Scientist: The target is a CGNR zinc finger domain-containing protein from Streptomyces: MLDSGDSGPGANDGGPDDTGADGPLTSTVERGSFCVARCTCGWSGPARRARGLARDDATAHTTARHTPPNPR

The starting antibody Fv, numbered sequentially along each chain, is: VH: EVQLVQSGAEVKKPGESLKISCQAFGYTFTLALFEWIRQMPGQGLEWIGLIIDFLNFTNYNENFKGQATLSADKSSSTAYLQWSSLKASDTAMYFCARSLFKDAGAPEEIYWGQGTMVTVSS VL: DVVMTQTPLSLPVTPGEPASISCTSGQSLVDDDGDTEFHWYLQKPGQSPKLLIYKVSNRASGVPDRFSGSGSGTDFTLKISRVEAEDVGVYFCSQESHSPKTFGQGTKLEIK

The predicted pose of the binder on its target:
Amino acid sequence: MLDSGDSGPGANDGGPDDTGADGPLTSTVERGSFCVARCTCGWSGPARRARGLARDDATAHTTARHTPPNPR
Amino acid sequence: EVQLVQSGAEVKKPGESLKISCQAFGYTFTLALFEWIRQMPGQGLEWIGLIIDFLNFTNYNENFKGQATLSADKSSSTAYLQWSSLKASDTAMYFCARSLFKDAGAPEEIYWGQGTMVTVSS
Amino acid sequence: DVVMTQTPLSLPVTPGEPASISCTSGQSLVDDDGDTEFHWYLQKPGQSPKLLIYKVSNRASGVPDRFSGSGSGTDFTLKISRVEAEDVGVYFCSQESHSPKTFGQGTKLEIK
Repeated sequence: MLDSGDSGPGANDGGPDDTGADGPLTSTVERGSFCVARCTCGWSGPARRARGLARDDATAHTTARHTPPNPR
Repeated sequence: EVQLVQSGAEVKKPGESLKISCQAFGYTFTLALFEWIRQMPGQGLEWIGLIIDFLNFTNYNENFKGQATLSADKSSSTAYLQWSSLKASDTAMYFCARSLFKDAGAPEEIYWGQGTMVTVSS
Repeated sequence: DVVMTQTPLSLPVTPGEPASISCTSGQSLVDDDGDTEFHWYLQKPGQSPKLLIYKVSNRASGVPDRFSGSGSGTDFTLKISRVEAEDVGVYFCSQESHSPKTFGQGTKLEIK
């Protein structure tokens, strides 16, 4: 059971750089008035006309796809 | 290095349809869109619309919706413009362009095709 | 549609002189992100249009520093500090802050 980091006050910024940094990462790319969220997992969000909407897409994707499920 | 090649000039009659192509070469992988602009006699430019081929997304100038149809073949990096029921006022040079999606603040990159002259006359 | 109005429409210049082209839009080009998607293109004789200045003031790759863009909101200006023979062509302003993308009528720059 390797659940030791699940809820610790993760505010401790000393978290491991190498493993946390290697997980799926989102970013946004843009061209003119269009902005698109992308993930290193290969996912792309819809075309948005505002950066905030693309960032919301990225957050929703991470929550839905990359948040570990609760242990049983 | 990147080159867009459009299909050849066409002479059409009113009521006929049009399908022109735009193929990108020297381009191995990118996040990009195609867009179409026509240049009317006397130098006027009109934006027709765009297709974001990696998203299967199109955005049209409402003035041409129902007349213009955009499509793309991702495997060949080719975009198509179809135009239904041509009028003499559709006589123009039709350009395609390919623009890259980039991180915020990165320099803009846009590549243009050579243009396709379409003449609509009786 | 956002109307883009260029002045002048014809611009004869002597080589070495400065040149200035104005473009006004019918409404503000500042978008919801605070960006201004206003651009200048140059179409040299017999060629396709090419990006000259993007987002008001940024020179595209390969564009000499004698070209500069400025403005905000609805009023924009392209300046050429010293016109050279290779600068001949038609200059278009454009906006894509609002759909559809629209262009000015063009300014034909010629050597007199």

Colleague: All structures and outcomes here are computed predictions, not measurements.

Scientist: The first step is VH F101Y/K102L with VL D35E. In CDR-H3, VH F101 lies against target V29, E30, R31, F34 and V36, and VH K102 shares a backbone hydrogen bond with target E30. VL D35 salt-bridges target R51. Does this make the binder weaker?

Colleague: Yes, far weaker in the prediction, with no reliable pose. The added hydroxyl may not fit that crowded site, but the three changes cannot be separated.

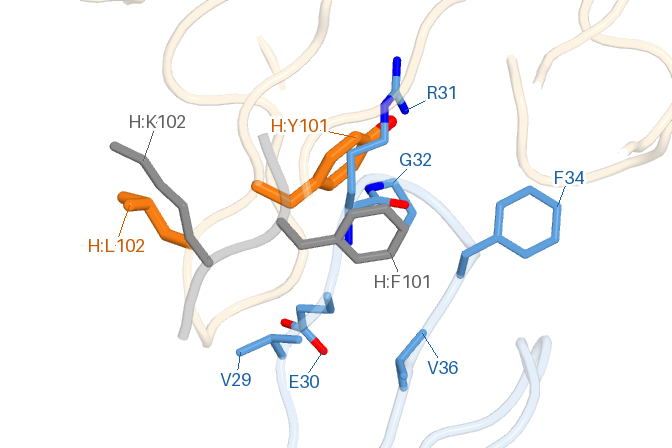
VH F101Y/K102L with target V29, E30, R31, G32, F34 and V36, showing old side chains in gray, new ones in orange and target residues in blue. Here and below, any dashes link polar atoms that lie close in one sampled model; a bond that most other predictions lack is treated as absent in the text.

Scientist: Back on the starting design, take VH L33Y/F57S with VL D33Y. VH L33 touches target R31, and VH F57 target F34 and A47. VL D33 contacts target A50 and holds target R51 by both charge and backbone. What's the effect?

Colleague: Negative, and strongly so, as modelled. No clear binding arrangement emerges. Removing an aromatic contact and a salt bridge together probably costs too much.

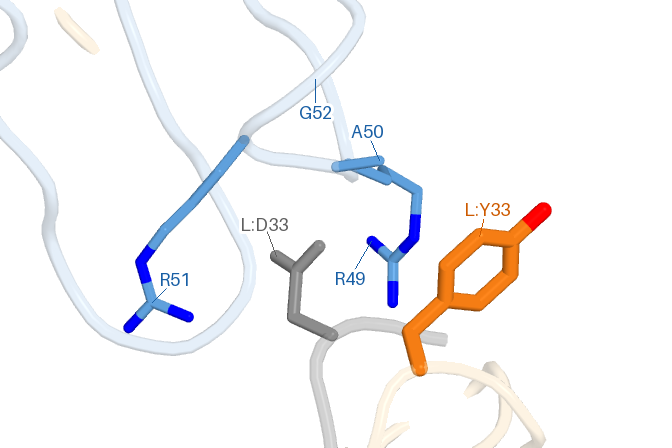
VL D33Y with target R49, A50, R51 and G52.

Scientist: VH F57 covers target F34 and A47, VL K55 sits near the like-charged target R51, and VL S97 grazes target R49. What's the binding outcome of VH F57W with VL K55M/S97F?

Colleague: A large predicted reduction, leaving the pose uncertain. Two bulkier side chains may outweigh any relief of charge repulsion.

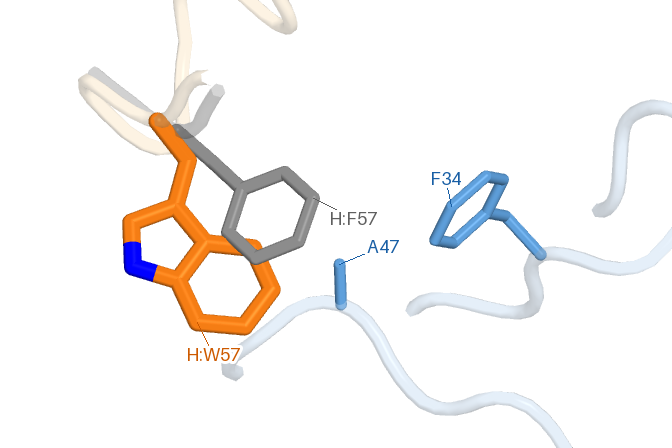
VH F57W with target F34 and A47.

Scientist: In CDR-H2, VH I52, F57 and N59 all meet target F34. Would you classify binding after VH I52L/F57Y/N59S as increased, decreased or unchanged?

Colleague: Decreased, sharply, in the model. The pose shifts, and of the three only VH Y57 still meets target F34. VH L52 just brushes target A47, VH S59 has no stable contact, and VH L55 loses target V36. The hydrophobic cover seems to loosen.

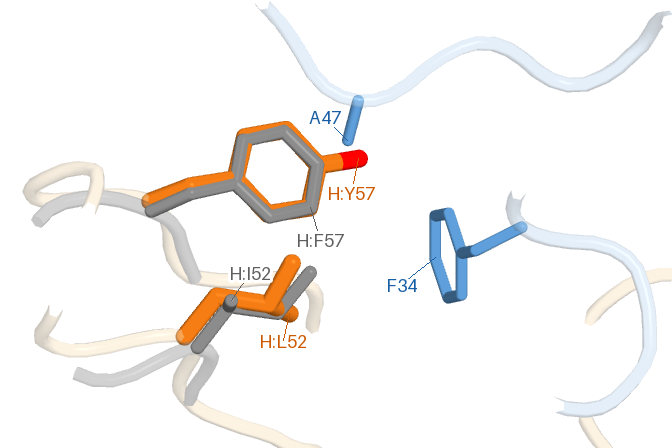
VH I52L/F57Y with target F34 and A47.

Scientist: In CDR-H1, VH L31 touches target V29 and R38, and VH L33 target R31. VH F101 spans the target's strands. Would VH L31I/L33V/F101H be worth keeping?

Colleague: No, predicted binding declines steeply, and no dependable pose remains. Histidine is smaller and more polar than phenylalanine, and valine is shorter than leucine, so nonpolar packing likely suffers.

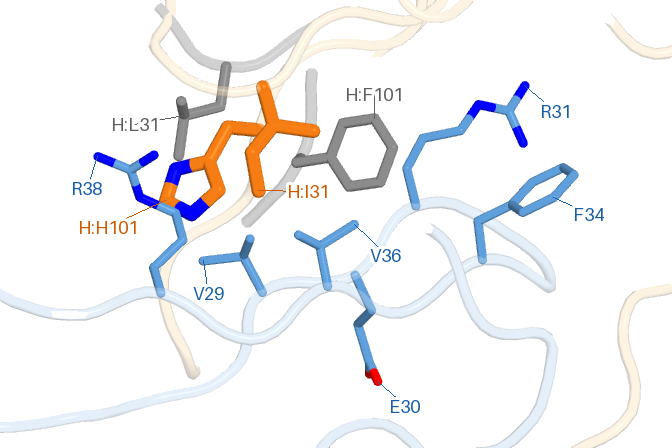
VH L31I/F101H with target V29, E30, R31, F34, V36 and R38.

Scientist: Next is VH L33M/L55V with VL D32I. VH L33 rests on target R31, and VH L55 on target V36 and A47, while VL D32 in CDR-L1 has no regular partner. Is this a weaker binder?

Colleague: No, it is predicted to be stronger, and becomes the best design so far. VL I32 now packs against target A50, VH M33 keeps target R31, and VH E108 gains a salt bridge to that arginine. VH V55 only skims the target. The new nonpolar contact and charge pair plausibly help, though no change is isolated.

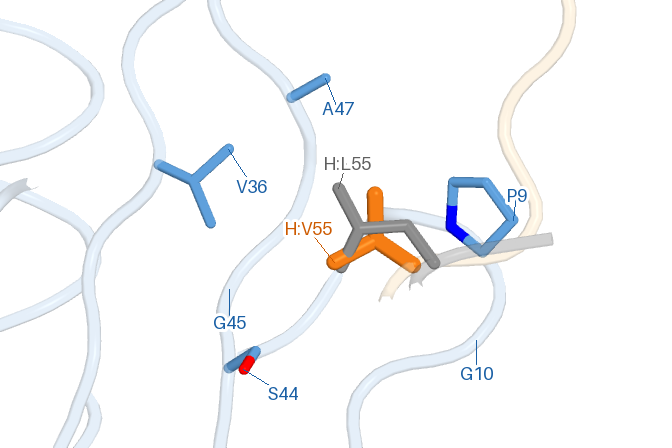
VH L55V with target V36, S44, G45 and A47.

Scientist: On that design, consider VH L31F with VL D33E/E96R. VH L31 touches target R38, while VL D33 and E96 salt-bridge target R51 and R31 respectively. The effect?

Colleague: Negative, by a wide computed margin, with no trustworthy pose. Arginine at VL 96 would probably repel target R31, and the longer acid at VL 33 may misalign with target R51.

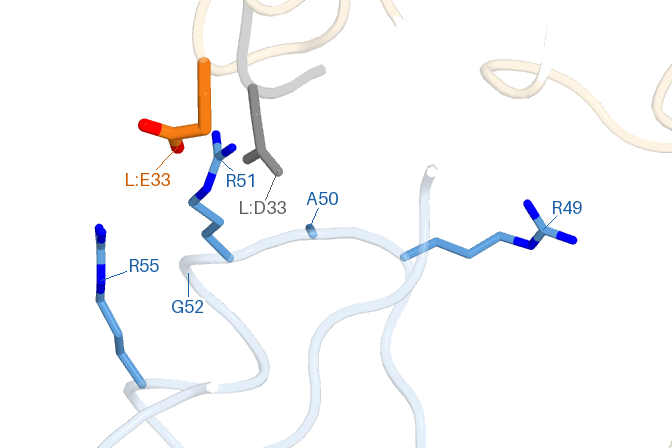
VL D33E with target R49, A50, R51, G52 and R55.

Scientist: VH L31 meets target R38, VH S99 hydrogen-bonds to target R31, and VH F101 lies across the strands. What's the outcome of VH L31S/S99N/F101Y?

Colleague: A large reduction in predicted binding, and the binder cannot be placed reliably. Tyrosine at VH 101 again accompanies a loss, though disturbing the serine's hydrogen bond could matter as much.

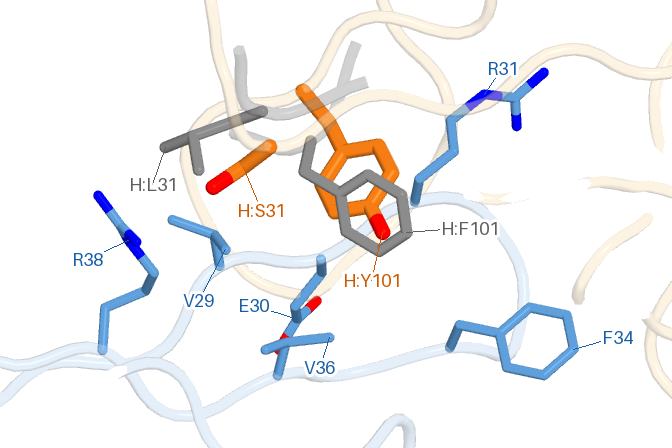
VH L31S/F101Y with target V29, E30, R31, F34, V36 and R38.

Scientist: VH V55 lightly touches target V36, S44, G45 and A47, VH N56 has no lasting contact, and VL E37 sits against target G32. How would you classify binding with VH V55L/N56S and VL E37Q?

Colleague: Greatly decreased in the prediction, with the pose unresolved. The contacts don't explain it. The starting design accommodates leucine at VH 55, so suspicion leans toward the other changes, perhaps the lost negative charge facing an arginine-rich site.

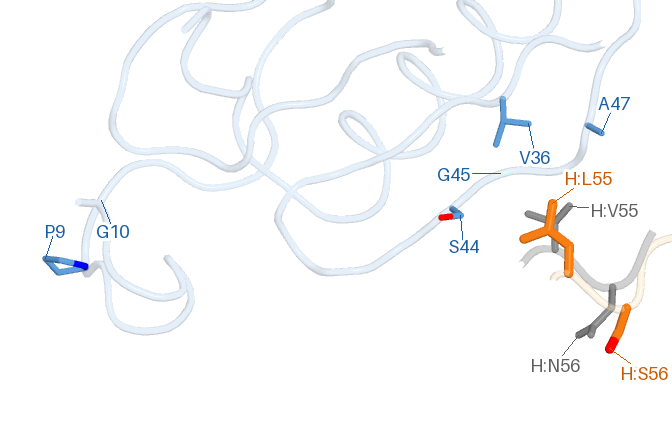
VH V55L/N56S with target V36, S44, G45 and A47.

Scientist: VH L50 and I52 press on target F34, and VH L100 grazes target E30 and R31. If VH L50I/I52A/L100D were adopted, would it be worth keeping?

Colleague: No, modelled binding falls a long way, without a convincing pose. Alanine probably leaves a gap beside target F34, and the new aspartate may repel target E30.

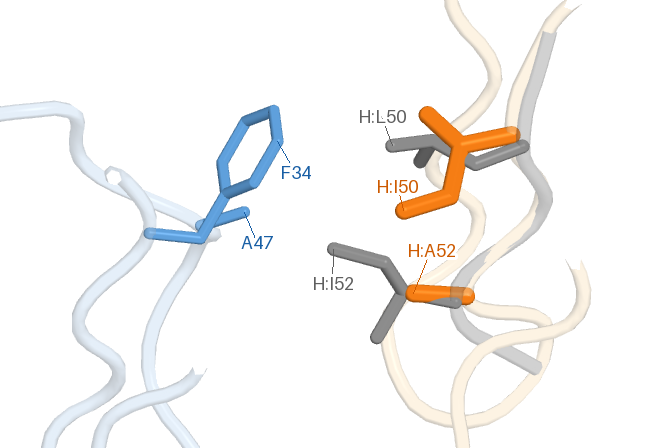
VH L50I/I52A with target F34 and A47.

Scientist: Now VH D103R/A104E/E108L, all in CDR-H3. VH D103 brushes target T28 and V29, VH A104 brushes target E30, and VH E108 salt-bridges target R31. Does this weaken binding?

Colleague: No, predicted binding strengthens, making this the best design so far. The pose shifts, and VH E104 salt-bridges R51 and R55 on the target's helix, despite lying near target E30. VH L108 packs against target R31, while VH R103 only skims target T28 and E30. The new salt bridges may more than repay the lost one.

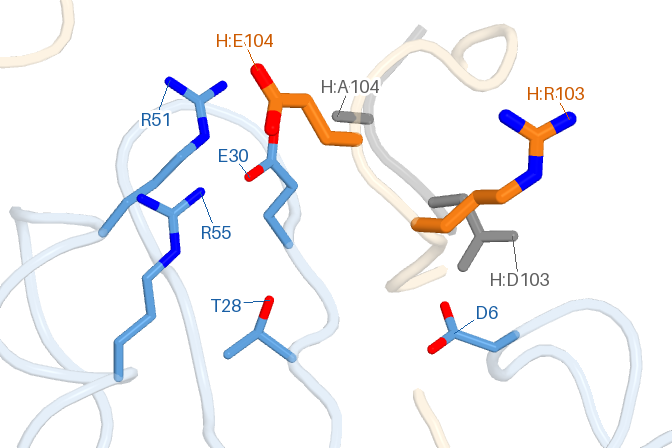
VH D103R/A104E with target D6, T28, E30, R51 and R55.

Scientist: From there, take VH F54D/F101S/E104D. VH F54 rests on target V36, VH F101 covers the strands, and VH E104 pairs with both helix arginines. In a word?

Colleague: Negative, heavily so in the prediction, and no pose is credible. Swapping two aromatic rings for small polar groups likely strips away packing, and aspartate may be too short to reach both arginines.

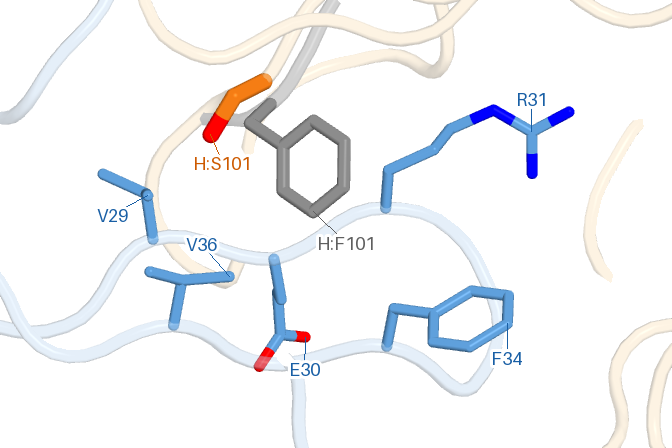
VH F101S with target V29, E30, R31, F34 and V36.

Scientist: VH T30 has no consistent target contact, VH L100 grazes target E30 and R31, and VH R103 grazes target T28 and E30. What's the binding outcome of VH T30D/L100S/R103P?

Colleague: A predicted improvement, carried forward as the best design so far. The contacts don't account for it: VH D30 still lacks a partner, VH S100 grazes the same residues, and VH P103 lightly touches target T28 and V29. Proline might steady CDR-H3, but that is conjecture.

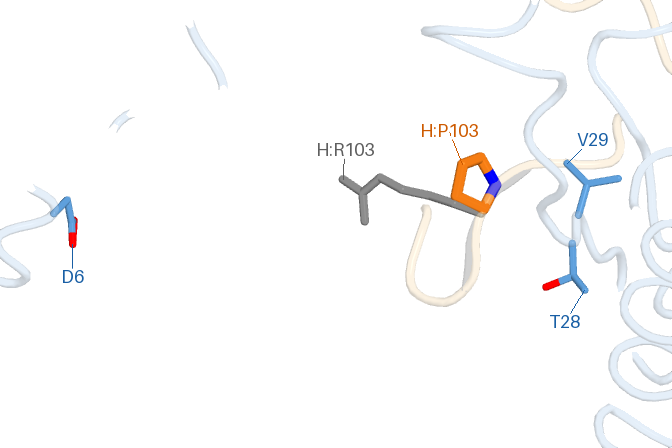
VH R103P with target D6, T28 and V29.

Scientist: VH S99 hydrogen-bonds to target R31, VH P103 skims target T28 and V29, and VL S99 in CDR-L3 skims target R49. Is binding increased, decreased or unchanged by VH S99T/P103R with VL S99K?

Colleague: Decreased, and greatly, as computed. Yet VH T99 keeps the hydrogen bond and packing, and the other two still make only glancing contacts, so the cause is unclear. Losing proline's rigidity or putting lysine near target R49 could contribute.

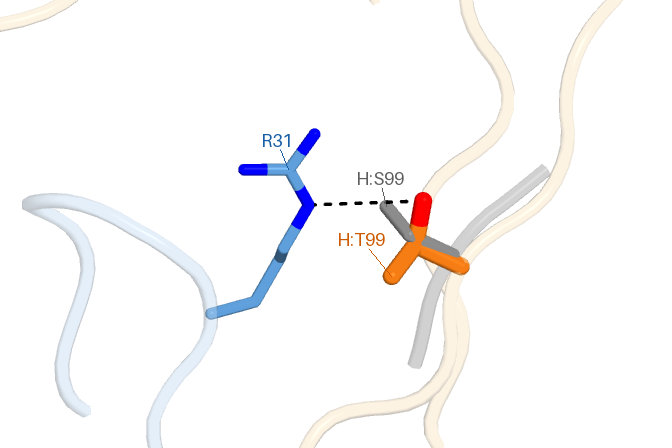
VH S99T with target R31.

Scientist: VH L31 touches target R38 and VL D31 brushes target S33. VL D35 salt-bridges target R51 while sitting near target E30. Would VH L31V with VL D31N/D35R be worth keeping?

Colleague: No, predicted binding declines. VH V31 keeps target R38, and VL N31, E96 and S97 gain hydrogen bonds to target S33. VL R35 salt-bridges target E30 and bonds to the backbone of target G32, but sets its positive charge against target R51. VL D33 loses its salt bridge to that arginine, and VH F54 loses target V36. Those losses apparently outweigh the new bonds.

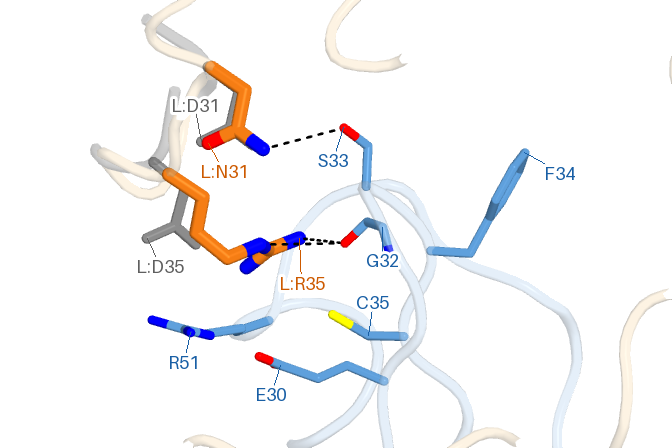
VL D31N/D35R with target E30, G32, S33, F34, C35 and R51.

Scientist: Which design is best overall?

Colleague: The one carrying VH T30D/L33M/L55V/L100S/D103P/A104E/E108L and VL D32I, predicted to bind far better than the start: VH: EVQLVQSGAEVKKPGESLKISCQAFGYTFDLAMFEWIRQMPGQGLEWIGLIIDFVNFTNYNENFKGQATLSADKSSSTAYLQWSSLKASDTAMYFCARSSFKPEGAPLEIYWGQGTMVTVSS VL: DVVMTQTPLSLPVTPGEPASISCTSGQSLVDIDGDTEFHWYLQKPGQSPKLLIYKVSNRASGVPDRFSGSGSGTDFTLKISRVEAEDVGVYFCSQESHSPKTFGQGTKLEIK

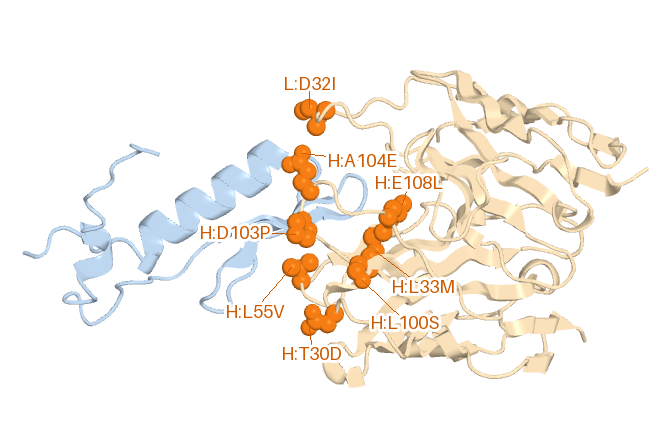
The final complex, with the target pale blue, the binder pale orange and side chains that differ from the start as orange spheres.

Scientist: What does this target want from a binder?

Colleague: The predictions favor acids facing its arginines: VH E35 and VL E96 for target R31, VL D33 and D35 for target R51, and VH E104 for both target R51 and R55. Target R31 also takes a hydrogen bond from the small VH S99 and nonpolar packing from VH M33 and L108.

They also favor hydrophobic cover for the strands, with VH F101 at the centre, VH L50, I52 and F57 around target F34, VH F54 on target V36, and VH L31 on target R38. Alongside, VH K102 bonds to target E30 through the backbone, and VL I32 covers target A50.

Because changes come in groups, individual roles remain inferences. Still, the predictions argue against making VH 101 smaller or more polar, reshaping the cluster around target F34, or replacing the acids beside target R31 and R51 with positive residues.